Student: The target is profilin, an actin-binding protein, with this sequence: MAGWNAYIDNLMADGTCQDAAIVGYKDSPSVWAAVPGKTFVNITPAEVAVLVGKDRSSFFVNGLTLGGQKCSVIRDSLLQDGEFTMDLRTKSTGGAPTFNITVTMTAKTLVLLMGKEGVHGGMINKKCYEMASHLRRSQY

The starting binder is a nanobody: QVQLQESGGGLVQAGGSLRLSCAVSGIIASFDAVYWYRQAPGKQRELVAIITDEGSTNYADSAKGRFTISRDNTKNTVYLQMDNLKPEDTAVYYCNAKFFRLRYWGQGTQVTVSS

Predicted starting complex, target first:
């Protein structure tokens, strides 16, 4: 998946994000590219199944994990035609900072983006959505 | 890494034609847009033509009716067909590609039009 690293580099280029990944969600889910040594590189097939699964309500109550990082689901339109986005926020204990996450879905991939501390969720959503739109126009 | 390689430049007499190529490597999907620029000696680099990923094209006034930008997605290559060349078209021609938030430049190819 040598060519997918360019997409990670592009997502990370303006310095507003701390993590990014491209994840295949069909058949045998796997991470195709991610920022090394961060959270999303550790995303598991079970975590992918939760993201793309038919149950769209339980994770609002129970949260979910991404690479083992516990997250709250803020808004879910991941399976909604014309949107394909899901907004999350990392959970913390003891007053540690939290970070905004957007997941977007294309024909073949999930695109995930995590902002740095203080980066507004709307910015993360817009960036992730625009990358996913690019990929969808190229049939990915 | 993403790379752009121009080719097809050379020396041609006025009224002649050349076809420039910009070969793209290191990316899975297409660029958002590809641009041709040119820079004559002692002058600022100027836009010549644009093609978007949807196939829309736009041209500088100096190029309209003489130059045609096109794309072959099977070869991941963008072309600039230059017809009815004039001495004032003499310049180094550069391709530039926009991929989301980043821009990539080729090294340029020399076009020289003699009278």
């Amino acid at each position: 998946m040598a060519g997918w690293n360019a997409y990670i580099d592009n997502l990370m280029a303006d310095g507003t994000c701390q993590d990014a990944a491209i994840v295949g969600y069909k058949d045998s889910p796997s991470v195709w590219a991610a920022v090394p040594g961060k959270t999303f590189v550790n995303i598991t097939p079970a975590e992918v199944a939760v993201l793309v699964g038919k149950d769209r309500s339980s994770f609002f109550v129970n949260g979910l994990t991404l690479g083992g990082q516990k997250c709250s689901v803020i808004r879910d339109s991941l399976l909604q035609d014309g949107e394909f986005t899901m907004d999350l926020r990392t959970k913390s204990t003891g007053g540690a900072p939290t970070f905004n996450i957007t997941v977007t879905m294309t024909a073949k991939t999930l695109v995930l983006l995590m902002g740095k501390e203080g980066v507004h969720g709307g910015m993360i959503n817009k960036k992730c959505y625009e990358m996913a739109s690019h990929l969808r126009r190229s049939q990915y | 890494q993403v790379q752009l390689q121009e080719s097809g430049g050379g020396l041609v007499q006025a009224g002649g034609s050349l076809r420039l190529s910009c070969a793209v490597s290191g990316i899975i999907a297409s660029f958002d847009a590809v641009y041709w620029y040119r820079q004559a000696p002692g002058k600022q680099r100027e836009l010549v033509a644009i093609i978007t990923d949807e196939g829309s094209t736009n041209y500088a006034d100096s190029a309209k009716g003489r130059f045609t930008i096109s794309r072959d997605n099977t070869k991941n290559t963008v072309y600039l067909q230059m017809d009815n060349l004039k001495p004032e078209d003499t310049a180094v021609y550069y391709c530039n590609a926009k991929f989301f938030r980043l821009r990539y430049w080729g090294q340029g190819t020399q076009v020289t039009v003699s009278s």

How does it sit?

Tutor: Every structure and binding effect here comes from computed models of the complex, not from measurement. Numbering is sequential along each chain, with no antibody scheme.

The nanobody lies across profilin's two terminal helices. In CDR1, Ile28 rests against the target's Gly3, Trp4, Tyr7 and Tyr140. Asp32, along with Asp53 in CDR2, forms salt bridges with profilin's Arg137. In CDR3, Phe99, Phe100, Arg101 and Leu102 gather around the target's Asn10.

Student: What happens with threonine in place of the binder's Phe99?

Tutor: Predicted affinity falls. The phenylalanine ring touches profilin's Ala6, Tyr7, Asn10 and His134, spanning both helices. With threonine, the nanobody cannot be placed reliably, which suggests that this design leans on the ring. The starting design remains the running best.

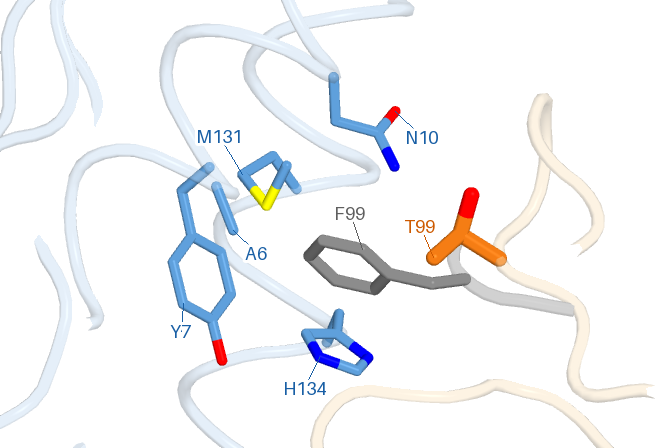
Threonine (orange) in place of Phe99 (gray), overlaid on the earlier pose, with profilin's Ala6, Tyr7, Asn10, Met131 and His134 in blue. Here and below, any dashes link polar atoms that lie close in one sampled model; the discussion ignores those that don't recur across predictions.

Student: And proline in place of Ser30, in CDR1?

Tutor: The predicted effect is neutral. Serine's backbone hydrogen bond to profilin's His134 gives way to glancing contact with His134 and Ser138, and the binder's Arg101 loses its salt bridge to the target's Asp14. Neither bond seems essential, but the mutation is not kept.

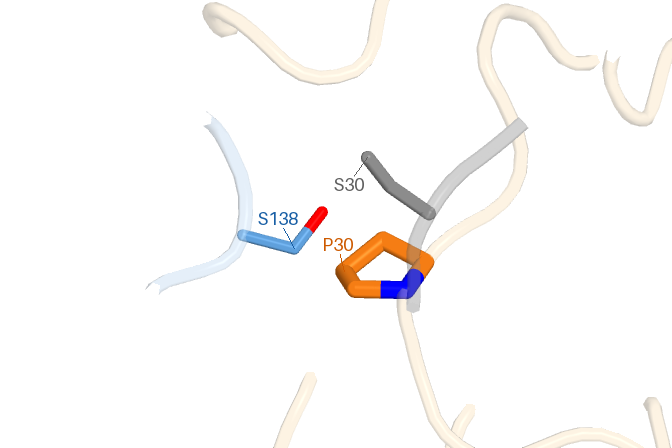
Proline in place of Ser30, beside profilin's Ser138.

Student: What about leucine in place of Ile27, asparagine in place of Phe99 and glycine in place of Leu102?

Tutor: That combination is computed to be unfavorable and is dropped. The original side chains all offer nonpolar contact, including Ile27 against profilin's Tyr7 and Leu102 against its Asn10 and Ala13. Losing some of that surface may matter, but no dependable pose emerges, and no single mutation can be blamed.

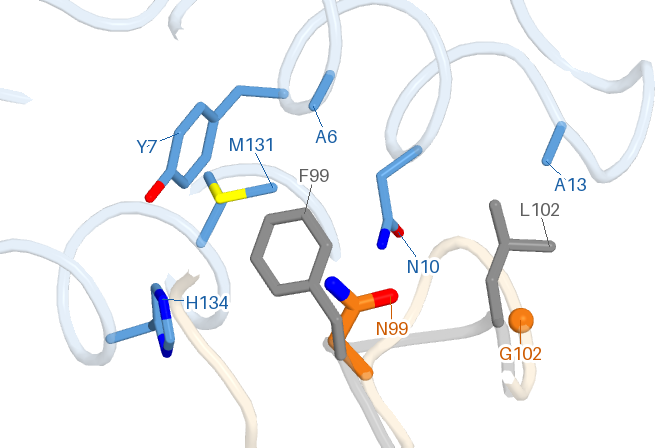
Asparagine in place of Phe99 and glycine in place of Leu102, overlaid on the earlier pose near profilin's Tyr7, Asn10, Ala13 and His134.

Student: Suppose CDR1 has valine in place of Ile28, proline in place of Ser30 and isoleucine in place of Asp32.

Tutor: Predicted affinity rises, and this becomes the running best. Valine covers the same four target residues as Ile28. Pro30 and Ile32 make no consistent contact, so two hydrogen bonds to profilin's His134 and a salt bridge to its Arg137 disappear. The contacts do not explain the gain.

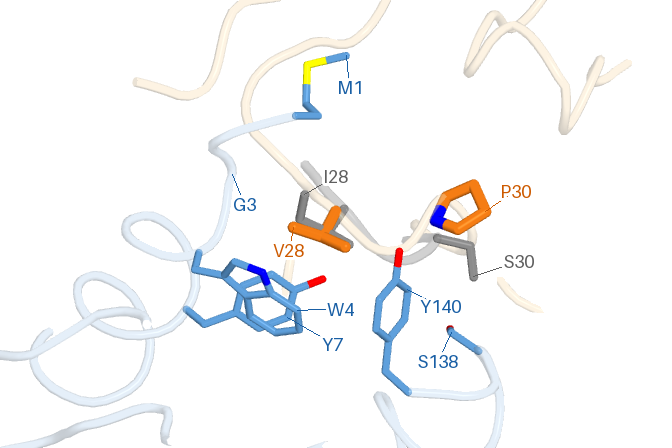
Valine in place of Ile28 and proline in place of Ser30, with profilin's Gly3, Trp4, Tyr7, Ser138 and Tyr140.

Student: How about lysine in place of Val28, tyrosine in place of Phe99 and alanine in place of Leu102?

Tutor: The predicted effect is negative, so the running best stands. The modelled placement is too uncertain to show new contacts. Lysine may be ill suited to the largely aromatic patch that valine covers, and alanine may fall short of profilin's Asp9, Asn10 and Ala13. Tyrosine's added hydroxyl could also contribute.

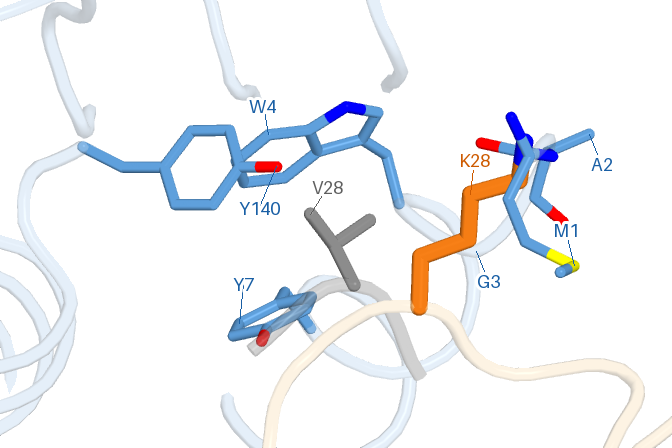
Lysine in place of Val28, overlaid on the earlier pose beside profilin's Gly3, Trp4, Tyr7 and Tyr140.

Student: What comes of proline in place of Phe31, glutamine in place of Asp53 and alanine in place of Arg101?

Tutor: The set is computed to be favorable, and all three carry forward. Where Asp53 only grazes profilin's Arg137, the longer, neutral glutamine hydrogen bonds to its His134 and Ser138. Pro31 gives up phenylalanine's contact with that serine. Ala101 loses the salt bridge to the target's Asp14 but removes a positive charge near its Lys127. The binder's Phe100 now leans on that lysine, and both Phe100 and Leu102 gain backbone hydrogen bonds to profilin's Asn10. Either CDR2 or CDR3 could account for the gain.

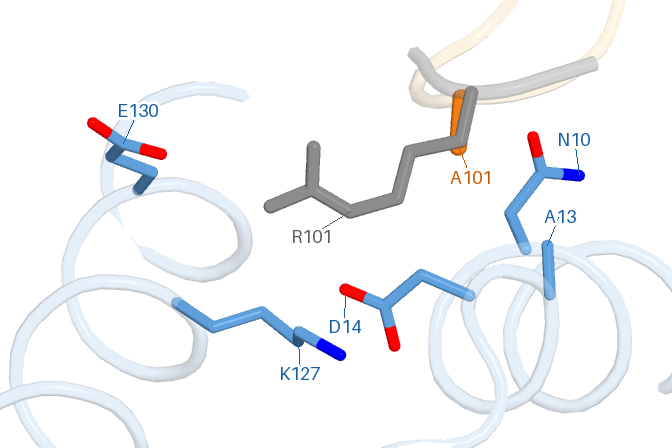
Alanine in place of Arg101, with profilin's Asn10, Ala13, Asp14, Lys127 and Glu130.

Student: And methionine in place of Pro31, valine in place of Ile32 and aspartate in place of Phe99?

Tutor: Predicted affinity falls sharply, and the design is discarded. Pro31 and Ile32 only skim profilin's His134, whereas Phe99 lies against both helices. Burying a negative charge there is a plausible cost, though three mutations and an unreliable pose leave the cause open.

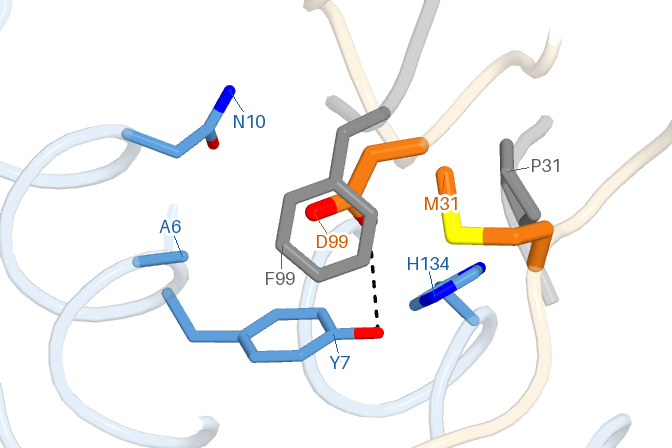
Aspartate in place of Phe99 and methionine in place of Pro31, near profilin's Ala6, Tyr7, Asn10 and His134.

Student: What does aspartate in place of Glu54 do in CDR2?

Tutor: Predicted affinity is about level, so glutamate stays. Its salt bridge to profilin's Arg137 is lost with the shorter acid, suggesting that this pairing adds little here.

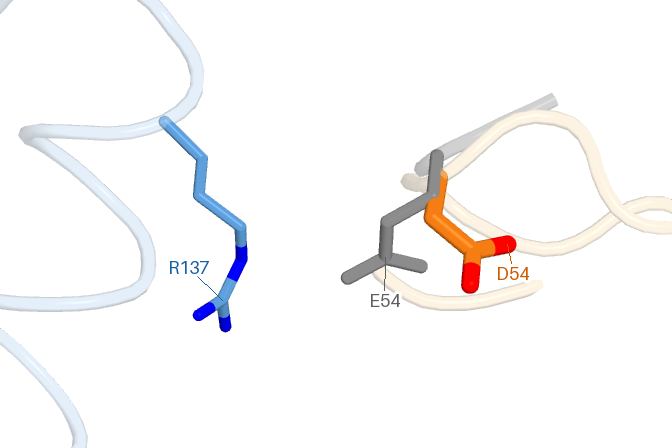
Aspartate in place of Glu54, with profilin's Arg137.

Student: What about threonine in place of Phe99 on the current running best?

Tutor: The predicted effect is strongly positive, and threonine is kept. The ring's contacts give way to a hydrogen bond with profilin's Asn10 and a backbone hydrogen bond to its His134. The binder's Ile27 and Ile32 also settle against the target's Tyr7 and His134, respectively. The same mutation is computed to be unfavorable in the starting design, so context matters: perhaps the remodelled loops can sit closer once the ring is gone.

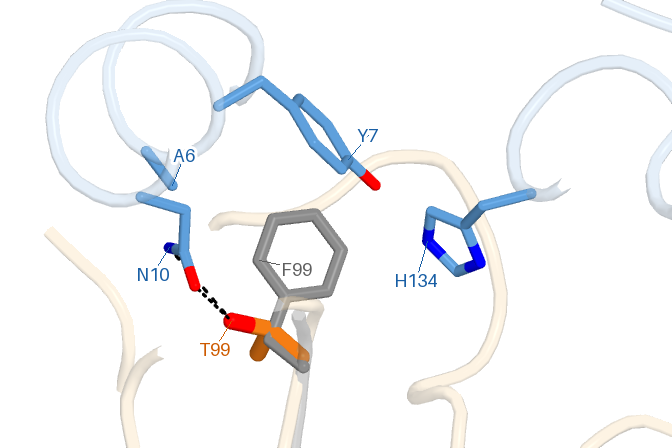
Threonine in place of Phe99, among profilin's Ala6, Tyr7, Asn10 and His134.

Student: How do tyrosine in place of Pro30, leucine in place of Ala101 and phenylalanine in place of Tyr104 fare?

Tutor: Together they are computed to be neutral, and none is retained. Tyr30 gains a backbone hydrogen bond to profilin's Ser138, and Leu101 reaches its Asp14. Phe104, lacking a hydroxyl, loses the hydrogen bond to the target's Asn10. Gains and losses may cancel.

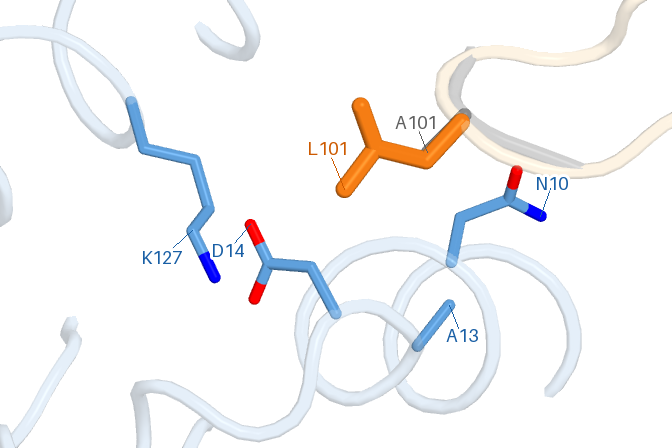
Leucine in place of Ala101, with profilin's Asn10, Ala13, Asp14 and Lys127.

Student: And alanine in place of Gly26, in CDR1?

Tutor: Predicted affinity falls steeply, so glycine stays. It merely brushes profilin's Gly3 and Ala6, yet the alanine design has no trustworthy pose. Contacts do not account for this. Glycine may allow a backbone shape that the loop needs.

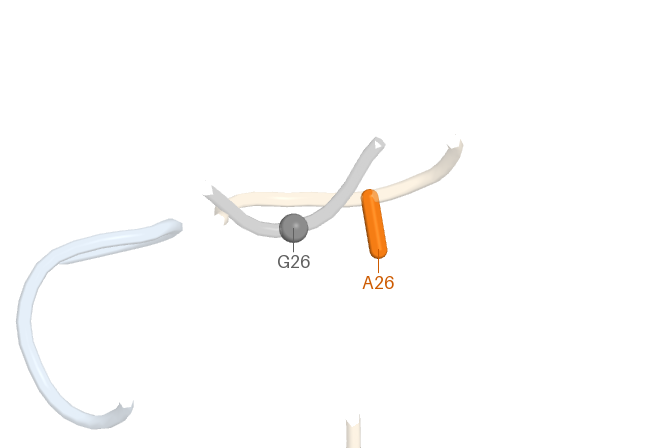
Alanine in place of Gly26, overlaid on the earlier pose, with no target residue near enough to draw.

Student: What follows from alanine in place of Thr99?

Tutor: The predicted effect is positive, giving a new running best. Threonine's hydrogen bond to profilin's Asn10 goes, but the backbone bond to its His134 remains, and the binder's Phe100 now also rests on that histidine. In this setting, small size seems to matter more than the hydroxyl.

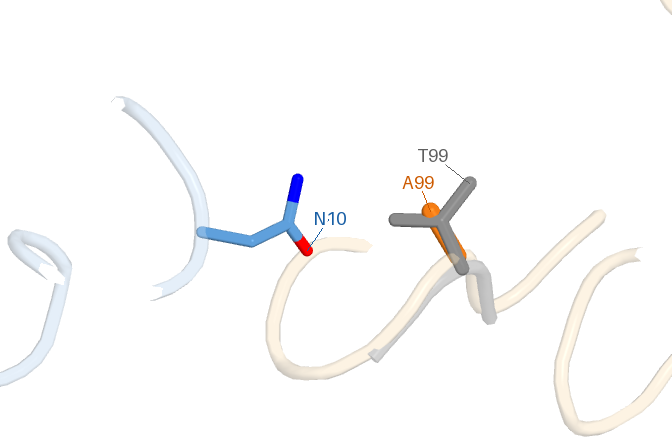
Alanine in place of Thr99, beside profilin's Asn10.

Student: What about isoleucine in place of Ala29?

Tutor: Predicted affinity hardly moves, and alanine stays. This CDR1 position keeps its backbone hydrogen bond to profilin's Tyr7, while isoleucine adds contact with the target's Tyr7, His134, Leu135, Ser138 and Tyr140. There appears to be room, but filling it brings no clear benefit.

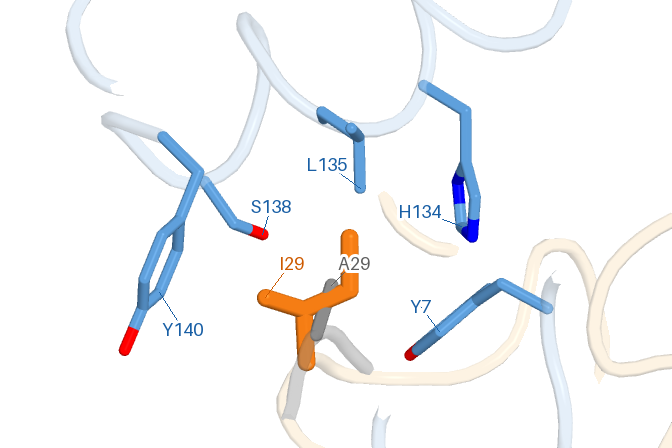
Isoleucine in place of Ala29, among profilin's Tyr7, His134, Leu135, Ser138 and Tyr140.

Student: Suppose there is tyrosine in place of Gln53, glutamine in place of Ala101 and methionine in place of Leu102.

Tutor: That is computed to be highly unfavorable and is not kept. Positions 101 and 102 preserve their contacts, but Tyr53 only lies against profilin's Arg137 and Ser138, without glutamine's hydrogen bonds to them and to His134. The binder's Ala99 and Phe100 also lose hold of that histidine. The broken network is a likely cause, although tyrosine is not tested alone.

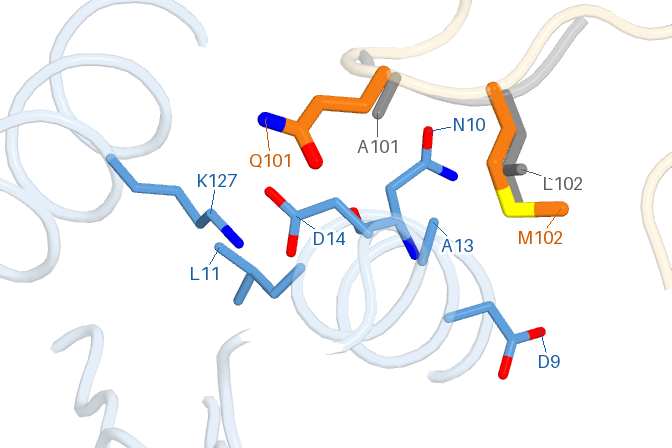
Methionine in place of Leu102 and glutamine in place of Ala101, near profilin's Asp9, Asn10, Ala13, Asp14 and Lys127.

Student: And glycine in place of Val28, leucine in place of Ala29 and aspartate in place of Glu54?

Tutor: The predicted effect is strongly negative, leaving the running best unchanged. Glycine vacates valine's patch. Leu29 covers part of it but loses the backbone hydrogen bond to profilin's Tyr7. Asp54 lets go of the target's Arg137, and the binder's Ala99 and Phe100 part from the target's His134. Since aspartate alone is neutral in an earlier design, the CDR1 mutations are the likelier cause.

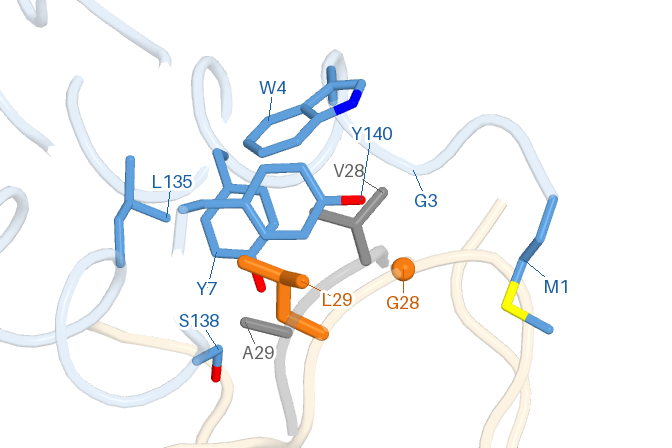
Leucine in place of Ala29 and glycine in place of Val28, with profilin's Gly3, Trp4, Tyr7, Ser138 and Tyr140.

Student: What does tryptophan in place of Val28 do?

Tutor: Predicted affinity falls, and valine stays. Tryptophan still touches profilin's Gly3, Trp4 and Tyr140, and adds a hydrogen bond to the backbone of its Ala2. But packing against the target's Tyr7 is replaced by a backbone hydrogen bond. The large ring probably fits this patch less snugly.

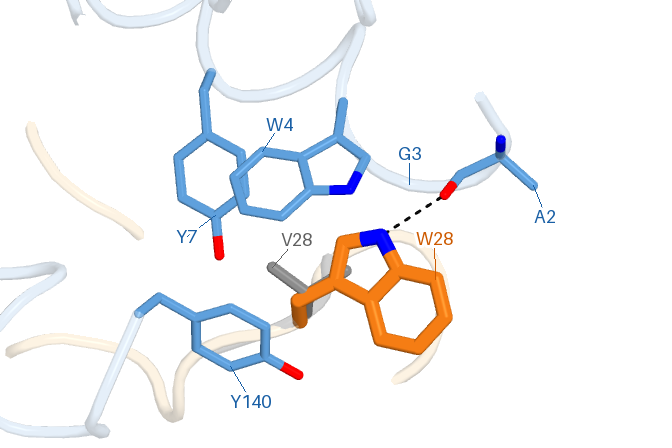
Tryptophan in place of Val28, with profilin's Ala2, Gly3, Trp4, Tyr7 and Tyr140.

Student: Which design comes out best overall?

Tutor: The one carrying Val28, Pro30, Pro31, Ile32, Gln53, Ala99 and Ala101. Its predicted affinity is far above that of the start, and its interface is modelled with confidence: QVQLQESGGGLVQAGGSLRLSCAVSGIVAPPIAVYWYRQAPGKQRELVAIITQEGSTNYADSAKGRFTISRDNTKNTVYLQMDNLKPEDTAVYYCNAKAFALRYWGQGTQVTVSS

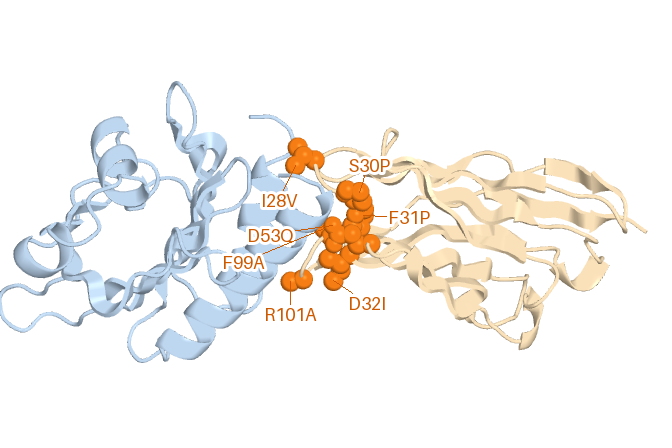
The whole final complex, with profilin pale blue, the nanobody pale orange and side chains that differ from the start as orange spheres.

Student: So what does this target want from a binder?

Tutor: The predictions favor a grip on three areas. At profilin's Trp4, Tyr7 and Tyr140, they favor a compact, branched nonpolar side chain at binder position 28, supported by Ile27 and the backbone of Ala29. At the target's His134, Arg137 and Ser138, they favor a side chain at 53 that can donate and accept hydrogen bonds, as glutamine does. Around profilin's Asn10, they favor backbone hydrogen bonds from binder residues 100 to 102, with aromatic Phe100 and aliphatic Leu102 supplying packing and Tyr104 adding a hydrogen bond.

Position 99 does best when small, but only once the surrounding loops have changed. The predictions argue against replacing Gly26 or putting tryptophan at 28. Less certainly, because these come in combinations, they disfavor lysine or glycine at 28, tyrosine at 53 and aspartate at 99. They favor a close fit across both helices over simply adding contacts or salt bridges.